Mutations in a nanobody designed against an antibiotic biosynthesis monooxygenase

The target is an antibiotic biosynthesis monooxygenase from Tannerellaceae, possibly a single domain of it.

Target sequence: MTSCNGNAQPAEQTETKEAPAPKKEKKTIVCRAVVKDGQQAAFTEVAHKLVEATRQEPGNVSYNLYQSPFDSTMFIFYEEYKDEAAFNAHANSEHFKAFSSAIPDMLAEELNIEQF

Starting nanobody, numbered sequentially along the chain: QVQLQESGGGLVQPGGSLRLSCAASGSISDFFMMGWYRQPPGKQREWVATIFSFGATMYADSVKGRFAISRDNAKNTVYLQMNDLKPEDTAVYYCNAKSVDENSWGQGTQVTVSS

Backbone model:
Amino acid sequence: MTSCNGNAQPAEQTETKEAPAPKKEKKTIVCRAVVKDGQQAAFTEVAHKLVEATRQEPGNVSYNLYQSPFDSTMFIFYEEYKDEAAFNAHANSEHFKAFSSAIPDMLAEELNIEQF
Amino acid sequence: QVQLQESGGGLVQPGGSLRLSCAASGSISDFFMMGWYRQPPGKQREWVATIFSFGATMYADSVKGRFAISRDNAKNTVYLQMNDLKPEDTAVYYCNAKSVDENSWGQGTQVTVSS
Repeated sequence: MTSCNGNAQPAEQTETKEAPAPKKEKKTIVCRAVVKDGQQAAFTEVAHKLVEATRQEPGNVSYNLYQSPFDSTMFIFYEEYKDEAAFNAHANSEHFKAFSSAIPDMLAEELNIEQF
Repeated sequence: QVQLQESGGGLVQPGGSLRLSCAASGSISDFFMMGWYRQPPGKQREWVATIFSFGATMYADSVKGRFAISRDNAKNTVYLQMNDLKPEDTAVYYCNAKSVDENSWGQGTQVTVSS
């Protein structure tokens, strides 16, 4: 038995002129905090709320708080966002504003914030 | 690298006010943090106030309630409003701008609080 249904020509390739897509680059943030001695527990309590809320952001990849085993006043947040827009959403969030309002009296120094 | 120019320093009586300005040579929107530091006579430079690119502010305990930091992105300028000035506020005040790869300082403006 012979099938005679012939060759379908390949679908014509339509050249699409794609607008340049915005370059999306993962943003890594390292935030170092030095707290006043005796304020470590209060800082951790406020920071825990920030960590929980930030991990629920659609653009957050990871958000972790670490404390130095050699100096309990020293903390690092290690943060990853899908792109700069995701970081900007975090920075304007109600949970970040609440954190930034609560911590000034707990800090011994200015926060150090680095982007990678 | 951005250039920062402070202005508005001077001699003032205790209880007086001054407003410092820090004009940047370019856009300040790329700096996560801008702020003010001061160096009192014979002492190390100390932090005064910070403003984040997103508008949150932080203050050293010694100035909280008396000083207010603000920014105007359209003018590429950061301000420090200093009220209820005290002799211990006498210092050279420096503007600072920080990004991932840049930590820029102004040349400083003298504030002297003396009766």

All structures and binding changes described here are computational predictions, not laboratory measurements.

Round 1 combines F32Q in the nanobody's CDR1 with M58F in CDR2. The original F32 packs against target F87, and M58 against target P104. Predicted binding is weaker than for the starting design, which remains the current lead. The variant cannot be placed reliably on the target. Losing an aromatic contact at 32 or adding a rigid ring at 58 could each be responsible.

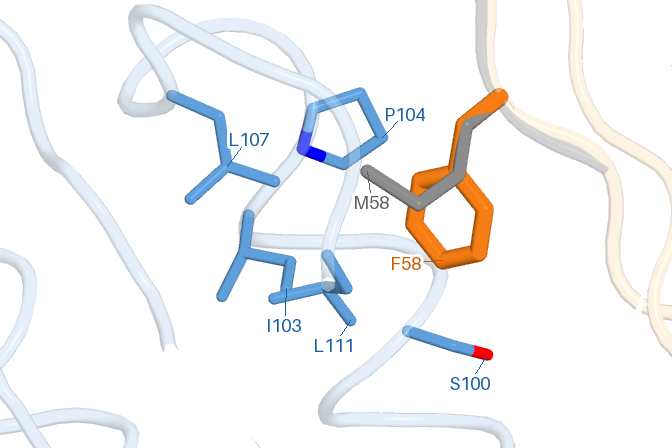
M58F overlaid on the starting pose near target S100, I103 and P104, with the old side chain gray, the new one orange and target residues blue. In every panel, a dashed line is a polar contact in that particular model; some don't hold up in repeat predictions, and the text doesn't count them.

Round 2 makes two CDR2 mutations, F54I and M58L, replacing the residues that lie against target F96 and P104, respectively. Computed binding goes down, and both are dropped. No dependable pose emerges. Both replacements are hydrophobic, so preserving that property alone appears insufficient for this pair of positions.

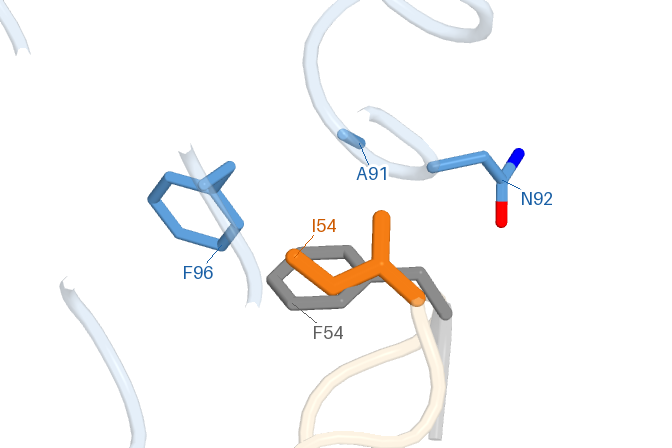
F54I superimposed on the starting pose beside target A91, N92 and F96.

Round 3 pairs M33R in CDR1 with M58H. Nanobody M33 rests on target E110 and I113, while M58 contacts target P104. The pair weakens predicted binding and is not kept. Arginine could in principle pair with the target glutamate, but the complex is too uncertain to show this or to distinguish the two mutations.

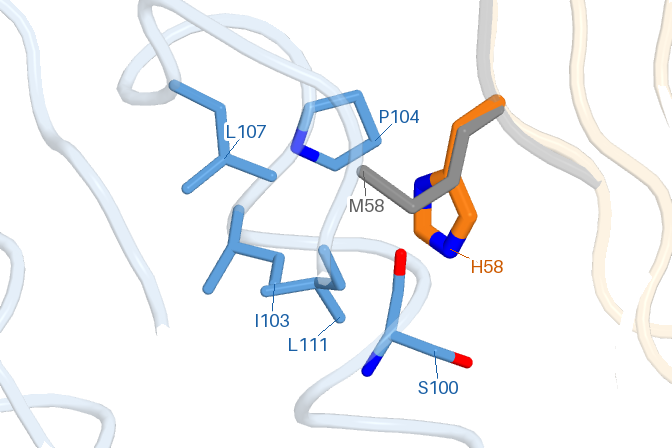
M58H laid onto the starting pose near target I103, P104 and L107.

Round 4 introduces F52Y and F54L in CDR2. F52 has no consistent target contact at this stage, and F54 sits against target F96. Predicted binding is weaker, leaving the starting design as the current lead. Without a reliable pose, the effect of the added hydroxyl cannot be separated from that of the lost ring.

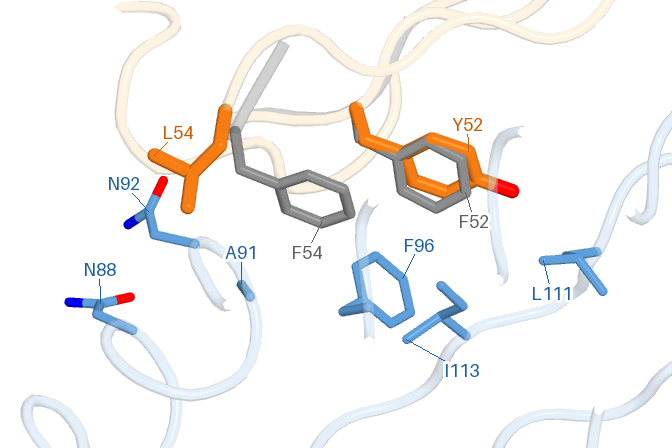
F52Y and F54L overlaid on the starting pose, with target N92, F96, L111 and I113.

Round 5 combines F54P with M58H, again replacing the nanobody's contacts with target F96 and P104. Computed binding rises sharply, and this variant becomes the current lead. P54 packs on target F96 and K97. H58 lies against target I103, P104 and E110, and hydrogen-bonds to E110 and the S100 backbone.

Elsewhere, nanobody S53 gains a hydrogen bond to target N92, A56 meets target S100, and D101 forms a salt bridge with target K23. Nanobody W47 loses target E109, and K98 loses its salt bridge to target E110. Proline may shape CDR2 to fit the target helices, while histidine supplies both packing and polar bonds. H58 also featured in round 3, so any benefit from it appears to depend on the accompanying residues.

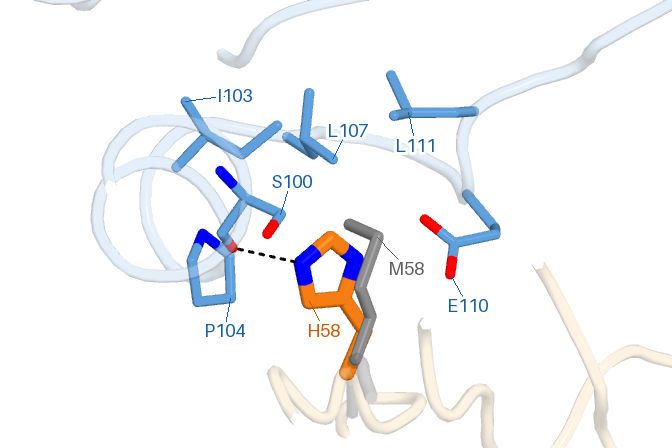
M58H among target S100, I103, P104 and E110.

Round 6 tests T50W alone in CDR2, at a threonine that packs against and hydrogen-bonds to target E110. Predicted binding is much weaker, and T50 is retained. The model finds no convincing arrangement of the complex. Tryptophan removes the hydroxyl and is probably too large for the space beside the glutamate.

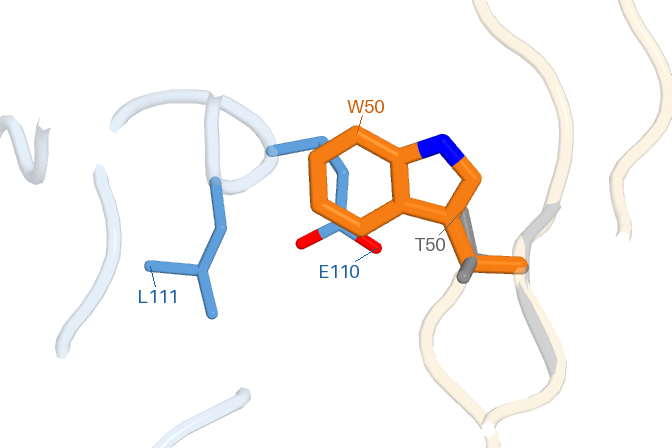
T50W superimposed on the earlier pose next to target E110 and L111.

Round 7 makes the single CDR2 mutation A56V, where alanine touches target S100 and S101. Computed binding goes up, making this the current lead. V56 packs against target K97 and S100. Its branched side chain likely covers more of the helix surface, reaching the nonpolar stem of the lysine.

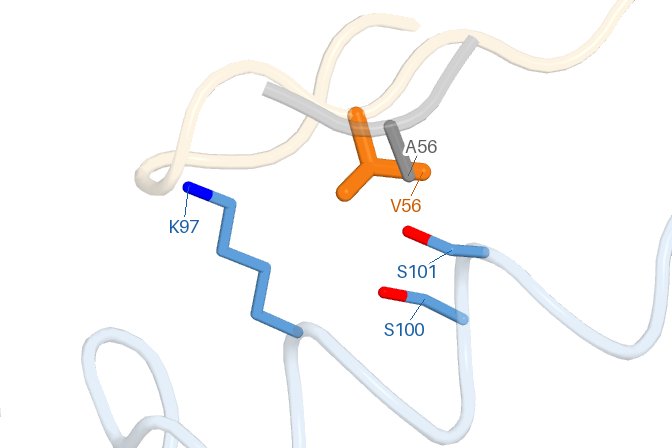
A56V beside target K97, S100 and S101.

Round 8 joins S53D in CDR2 with D101E in CDR3. S53 hydrogen-bonds to target N92 and the A91 backbone. D101 forms salt bridges with target K23 and K27 but also lies near the like-charged target E84. Predicted binding falls steeply, and the pair is discarded. The variant has no trustworthy pose. Aspartate at 53 cannot donate a side-chain hydrogen bond as serine does, although the longer acid at 101 may also contribute.

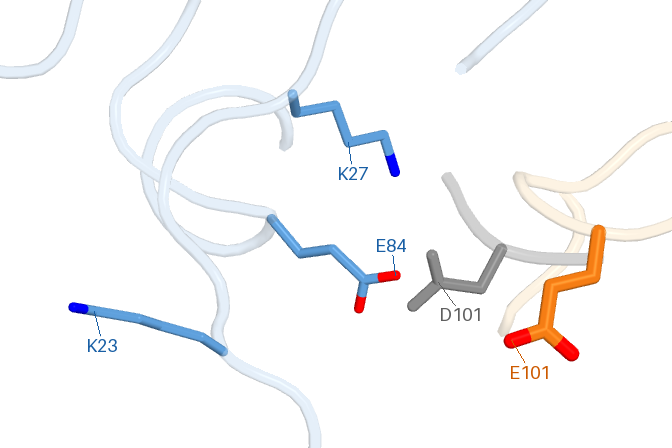
D101E with target K23, K27 and E84.

Round 9 combines F52S with V100T in CDR3. In the current lead, F52 packs on target F96, and V100 on target K27, E84 and F87. Computed binding drops substantially, so neither is carried forward. The binding geometry is unresolved. Both mutations make a nonpolar contact residue polar, which plausibly undermines packing at one or both sites.

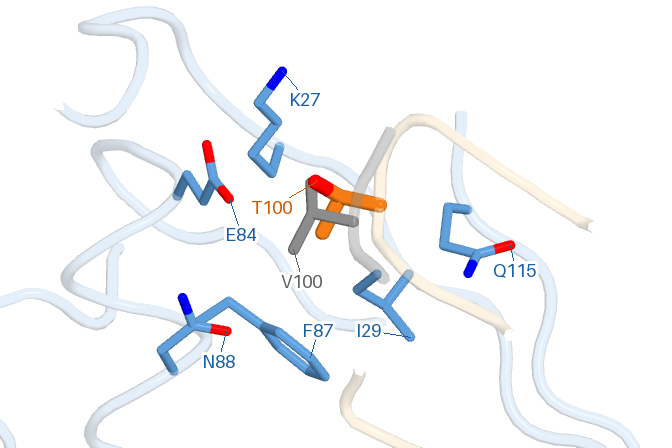
V100T laid onto the earlier pose near target K27, E84 and F87.

Round 10 applies F52D and D101L, changing the ring against target F96 and the acid that pairs with target K23 and K27. Predicted binding is far weaker, and the current lead stands. Here too the model cannot settle on a pose. A charge beside a target phenylalanine and a leucine facing lysines are both plausible mismatches.

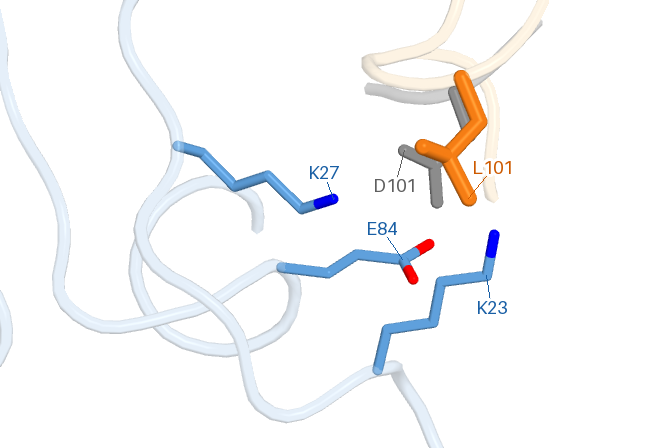
D101L overlaid on the earlier pose with target K23, K27 and E84.

Round 11 makes two CDR3 mutations, V100E and E102H. V100 contacts target K27, E84 and F87, whereas E102 only grazes target Q115. Computed binding goes down considerably, and both are rejected. E100 forms a backbone hydrogen bond to target Q115, but it no longer packs on K27 or F87 and sits against the like-charged E84. H102 has no persistent contact. Repulsion and lost packing at 100 are the likeliest causes, though neither mutation is tested alone.

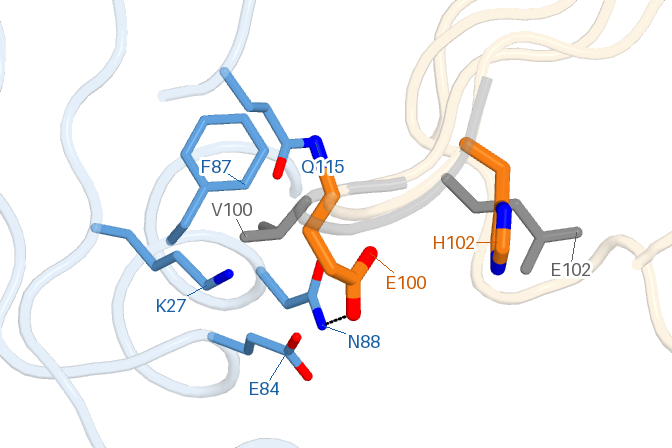
V100E and E102H near target K27, E84, F87 and Q115.

Round 12 pairs M33Q with T57P in CDR2. M33 now packs on target I113, and T57 makes no steady contact. Predicted binding is stronger, and the variant takes over as the current lead. Q33 only brushes target E110 and I113, and P57 scarcely reaches target P104. Packing is gained between nanobody P54 and target F96, and between nanobody V100 and target Q115. The new residues' own contacts do not explain the result; an indirect effect, such as proline stiffening CDR2, is possible.

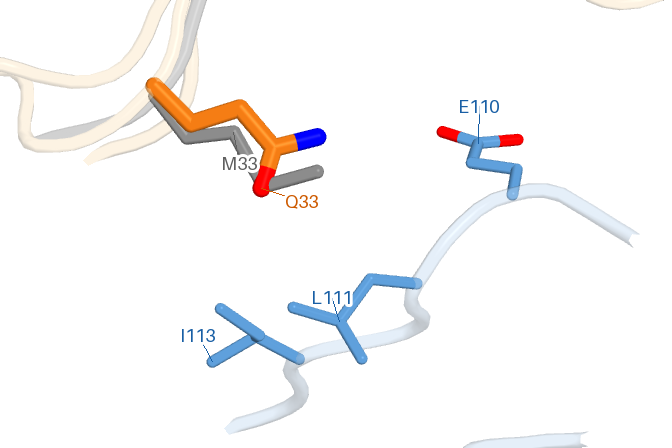
M33Q next to target E110, L111 and I113.

Round 13 combines S29T in CDR1 with the reversion P54F. S29 has no regular target partner, while P54 lies on target F96 and K97. Computed binding declines markedly, and the mutations are not adopted. T29 likewise makes no lasting contact, and F54 touches target F96, K97 and S100. Nanobody T50 and K98 gain polar contacts with target E110, but Y37 stops packing on it. Nanobody S53 also loses its bond to the target A91 backbone, and V56 loses target K97. This suggests that proline helps position its neighbors, although a contribution from S29T cannot be excluded.

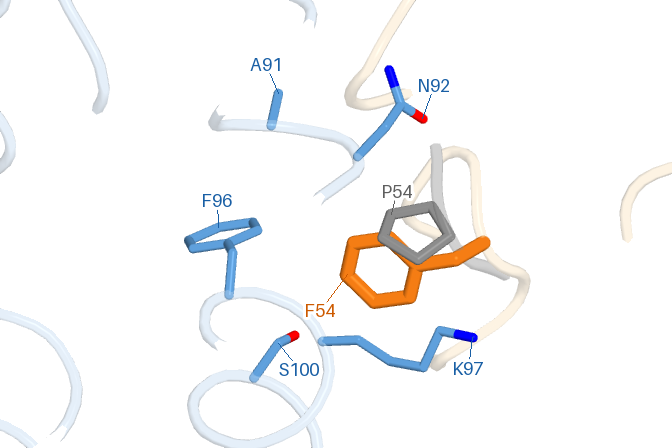
P54F with target A91, N92, F96, K97 and S100.

Round 14 tests F52Y by itself, adding a hydroxyl to the ring that packs on target F96. Predicted binding is much weaker, so F52 stays. Y52 leaves target F96 for L111, packing against it and hydrogen-bonding to its backbone. Nanobody Q33 gains hydrogen bonds and W47 gains packing, but Y37 loses packing on target E110, V56 loses target K97, and H58 loses its bond to the target S100 backbone. The hydroxyl seems to redirect the ring at the expense of the fit along the helix.

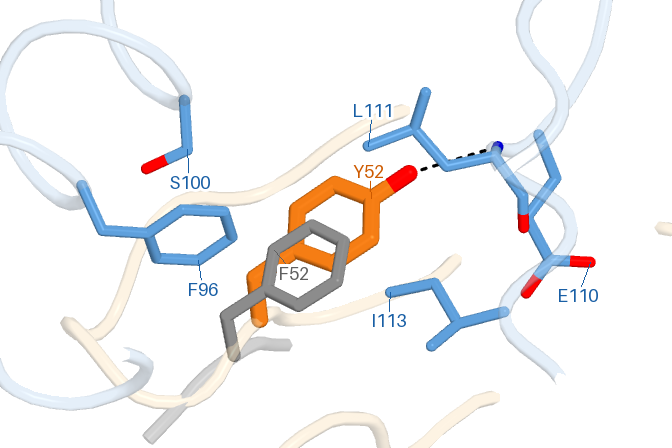
F52Y among target F96, S100, E110, L111 and I113.

Round 15 introduces S53G and D101E. S53 bonds to target N92 and the A91 backbone, and D101 pairs with target K27 close to E84. Computed binding suffers a large drop, and the current lead is unchanged. G53 makes only marginal contact with those helix residues, while E101 keeps the same charge partners as aspartate. Nanobody Q33 and T50 gain bonds to target E110, but K98 loses its bond to the target I113 backbone. Loss of the serine's hydrogen bonds is the more evident explanation, yet D101E is shared with round 8 and could contribute to both results.

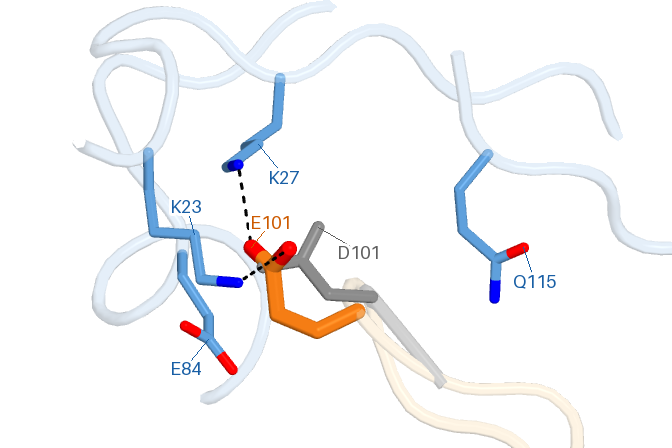
D101E beside target K23, K27, E84 and Q115.

Round 16 makes the single mutation F52W, enlarging the ring that contacts target F96. Predicted binding weakens greatly, and the mutation is set aside. W52 packs on target F96, E110, L111 and I113 and hydrogen-bonds to E110. Nanobody T50 and H58 also gain bonds to that glutamate, but framework Y37 loses both its hydrogen bond and its packing there. The larger ring probably disturbs the arrangement around target E110, outweighing its extra contacts.

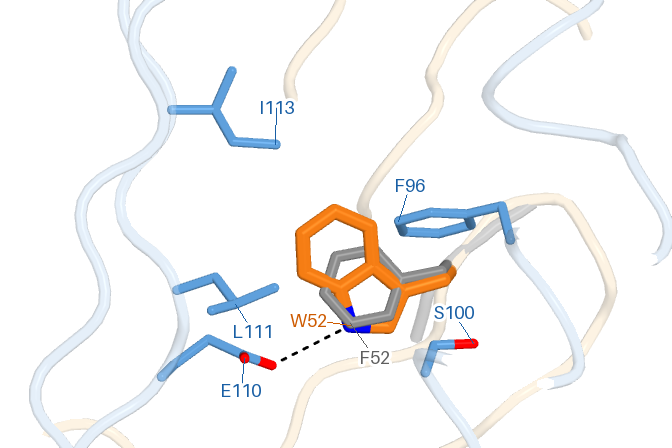
F52W with target F96, S100, E110, L111 and I113.

Round 17 combines Q33R with D101S. Q33 lightly touches target E110 and I113, and D101 forms a salt bridge with target K27 near E84. Computed binding goes down, and the pair is not retained. R33 packs on and forms a salt bridge with target E110, and also bonds to the L111 backbone. Nanobody S101 loses the bridge to target K27 and hardly contacts E84. That loss may outweigh the gains, but arginine at 33 also accompanied a decline in round 3 and may itself be unfavorable.

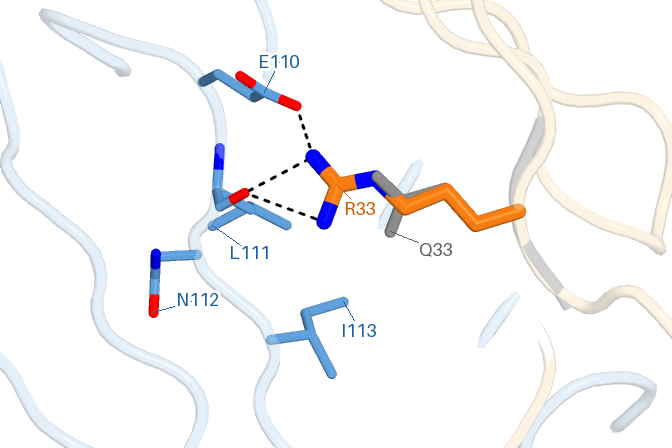
Q33R near target E110, L111, N112 and I113.

The best design overall is that of round 12, which carries M33Q, F54P, A56V, T57P and M58H. Its interface is modelled with confidence, and its predicted binding is far stronger than that of the starting nanobody.

Final sequence: QVQLQESGGGLVQPGGSLRLSCAASGSISDFFQMGWYRQPPGKQREWVATIFSPGVPHYADSVKGRFAISRDNAKNTVYLQMNDLKPEDTAVYYCNAKSVDENSWGQGTQVTVSS

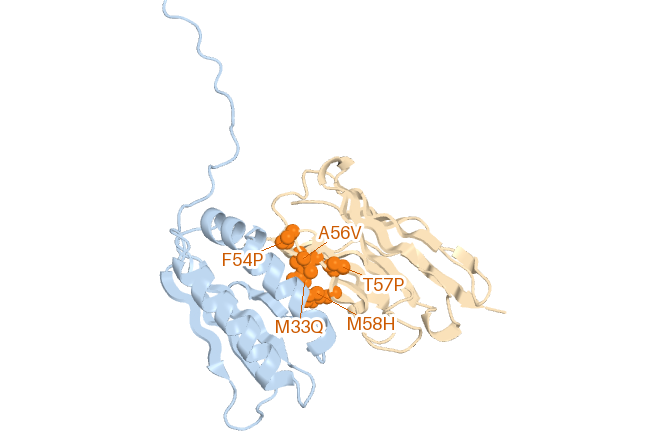
The final complex, with the target pale blue, the nanobody pale orange and the side chains that differ from the start shown as orange spheres.

For this target, the predictions favor a closely fitted CDR2 along the helical surface from target A91 to P104. Nanobody position 52 prefers phenylalanine against target F96, with serine at 53 bonding to target A91 and N92. Proline at 54 and valine at 56 supply compact nonpolar packing around target K97. Histidine at 58 packs on target I103 and P104 while bonding to the S100 backbone. Of the retained mutations, only A56V is supported in isolation; F54P with M58H, and M33Q with T57P, are supported as pairs.

Around this core, the modelled interface uses aromatic nanobody residues, F32 against target F87 and I113, and Y37 and W47 against target E110. In CDR3, K98 bonds to the target I113 backbone, nonpolar V100 packs among target K27, E84, F87 and Q115, and D101 pairs with target K27. Framework D61 and K64 complement the charges of target K36 and D105, respectively.

The predictions argue against tryptophan at nanobody position 50 and against tyrosine or tryptophan at 52. Paired mutations also suggest avoiding small polar residues at 52, polar or acidic residues at 100, arginine at 33, and replacement of S53, P54 or D101. Additional contacts with target E110 or L111 do not by themselves raise predicted binding, and they often come at the cost of existing contacts made by nanobody Y37 or CDR2.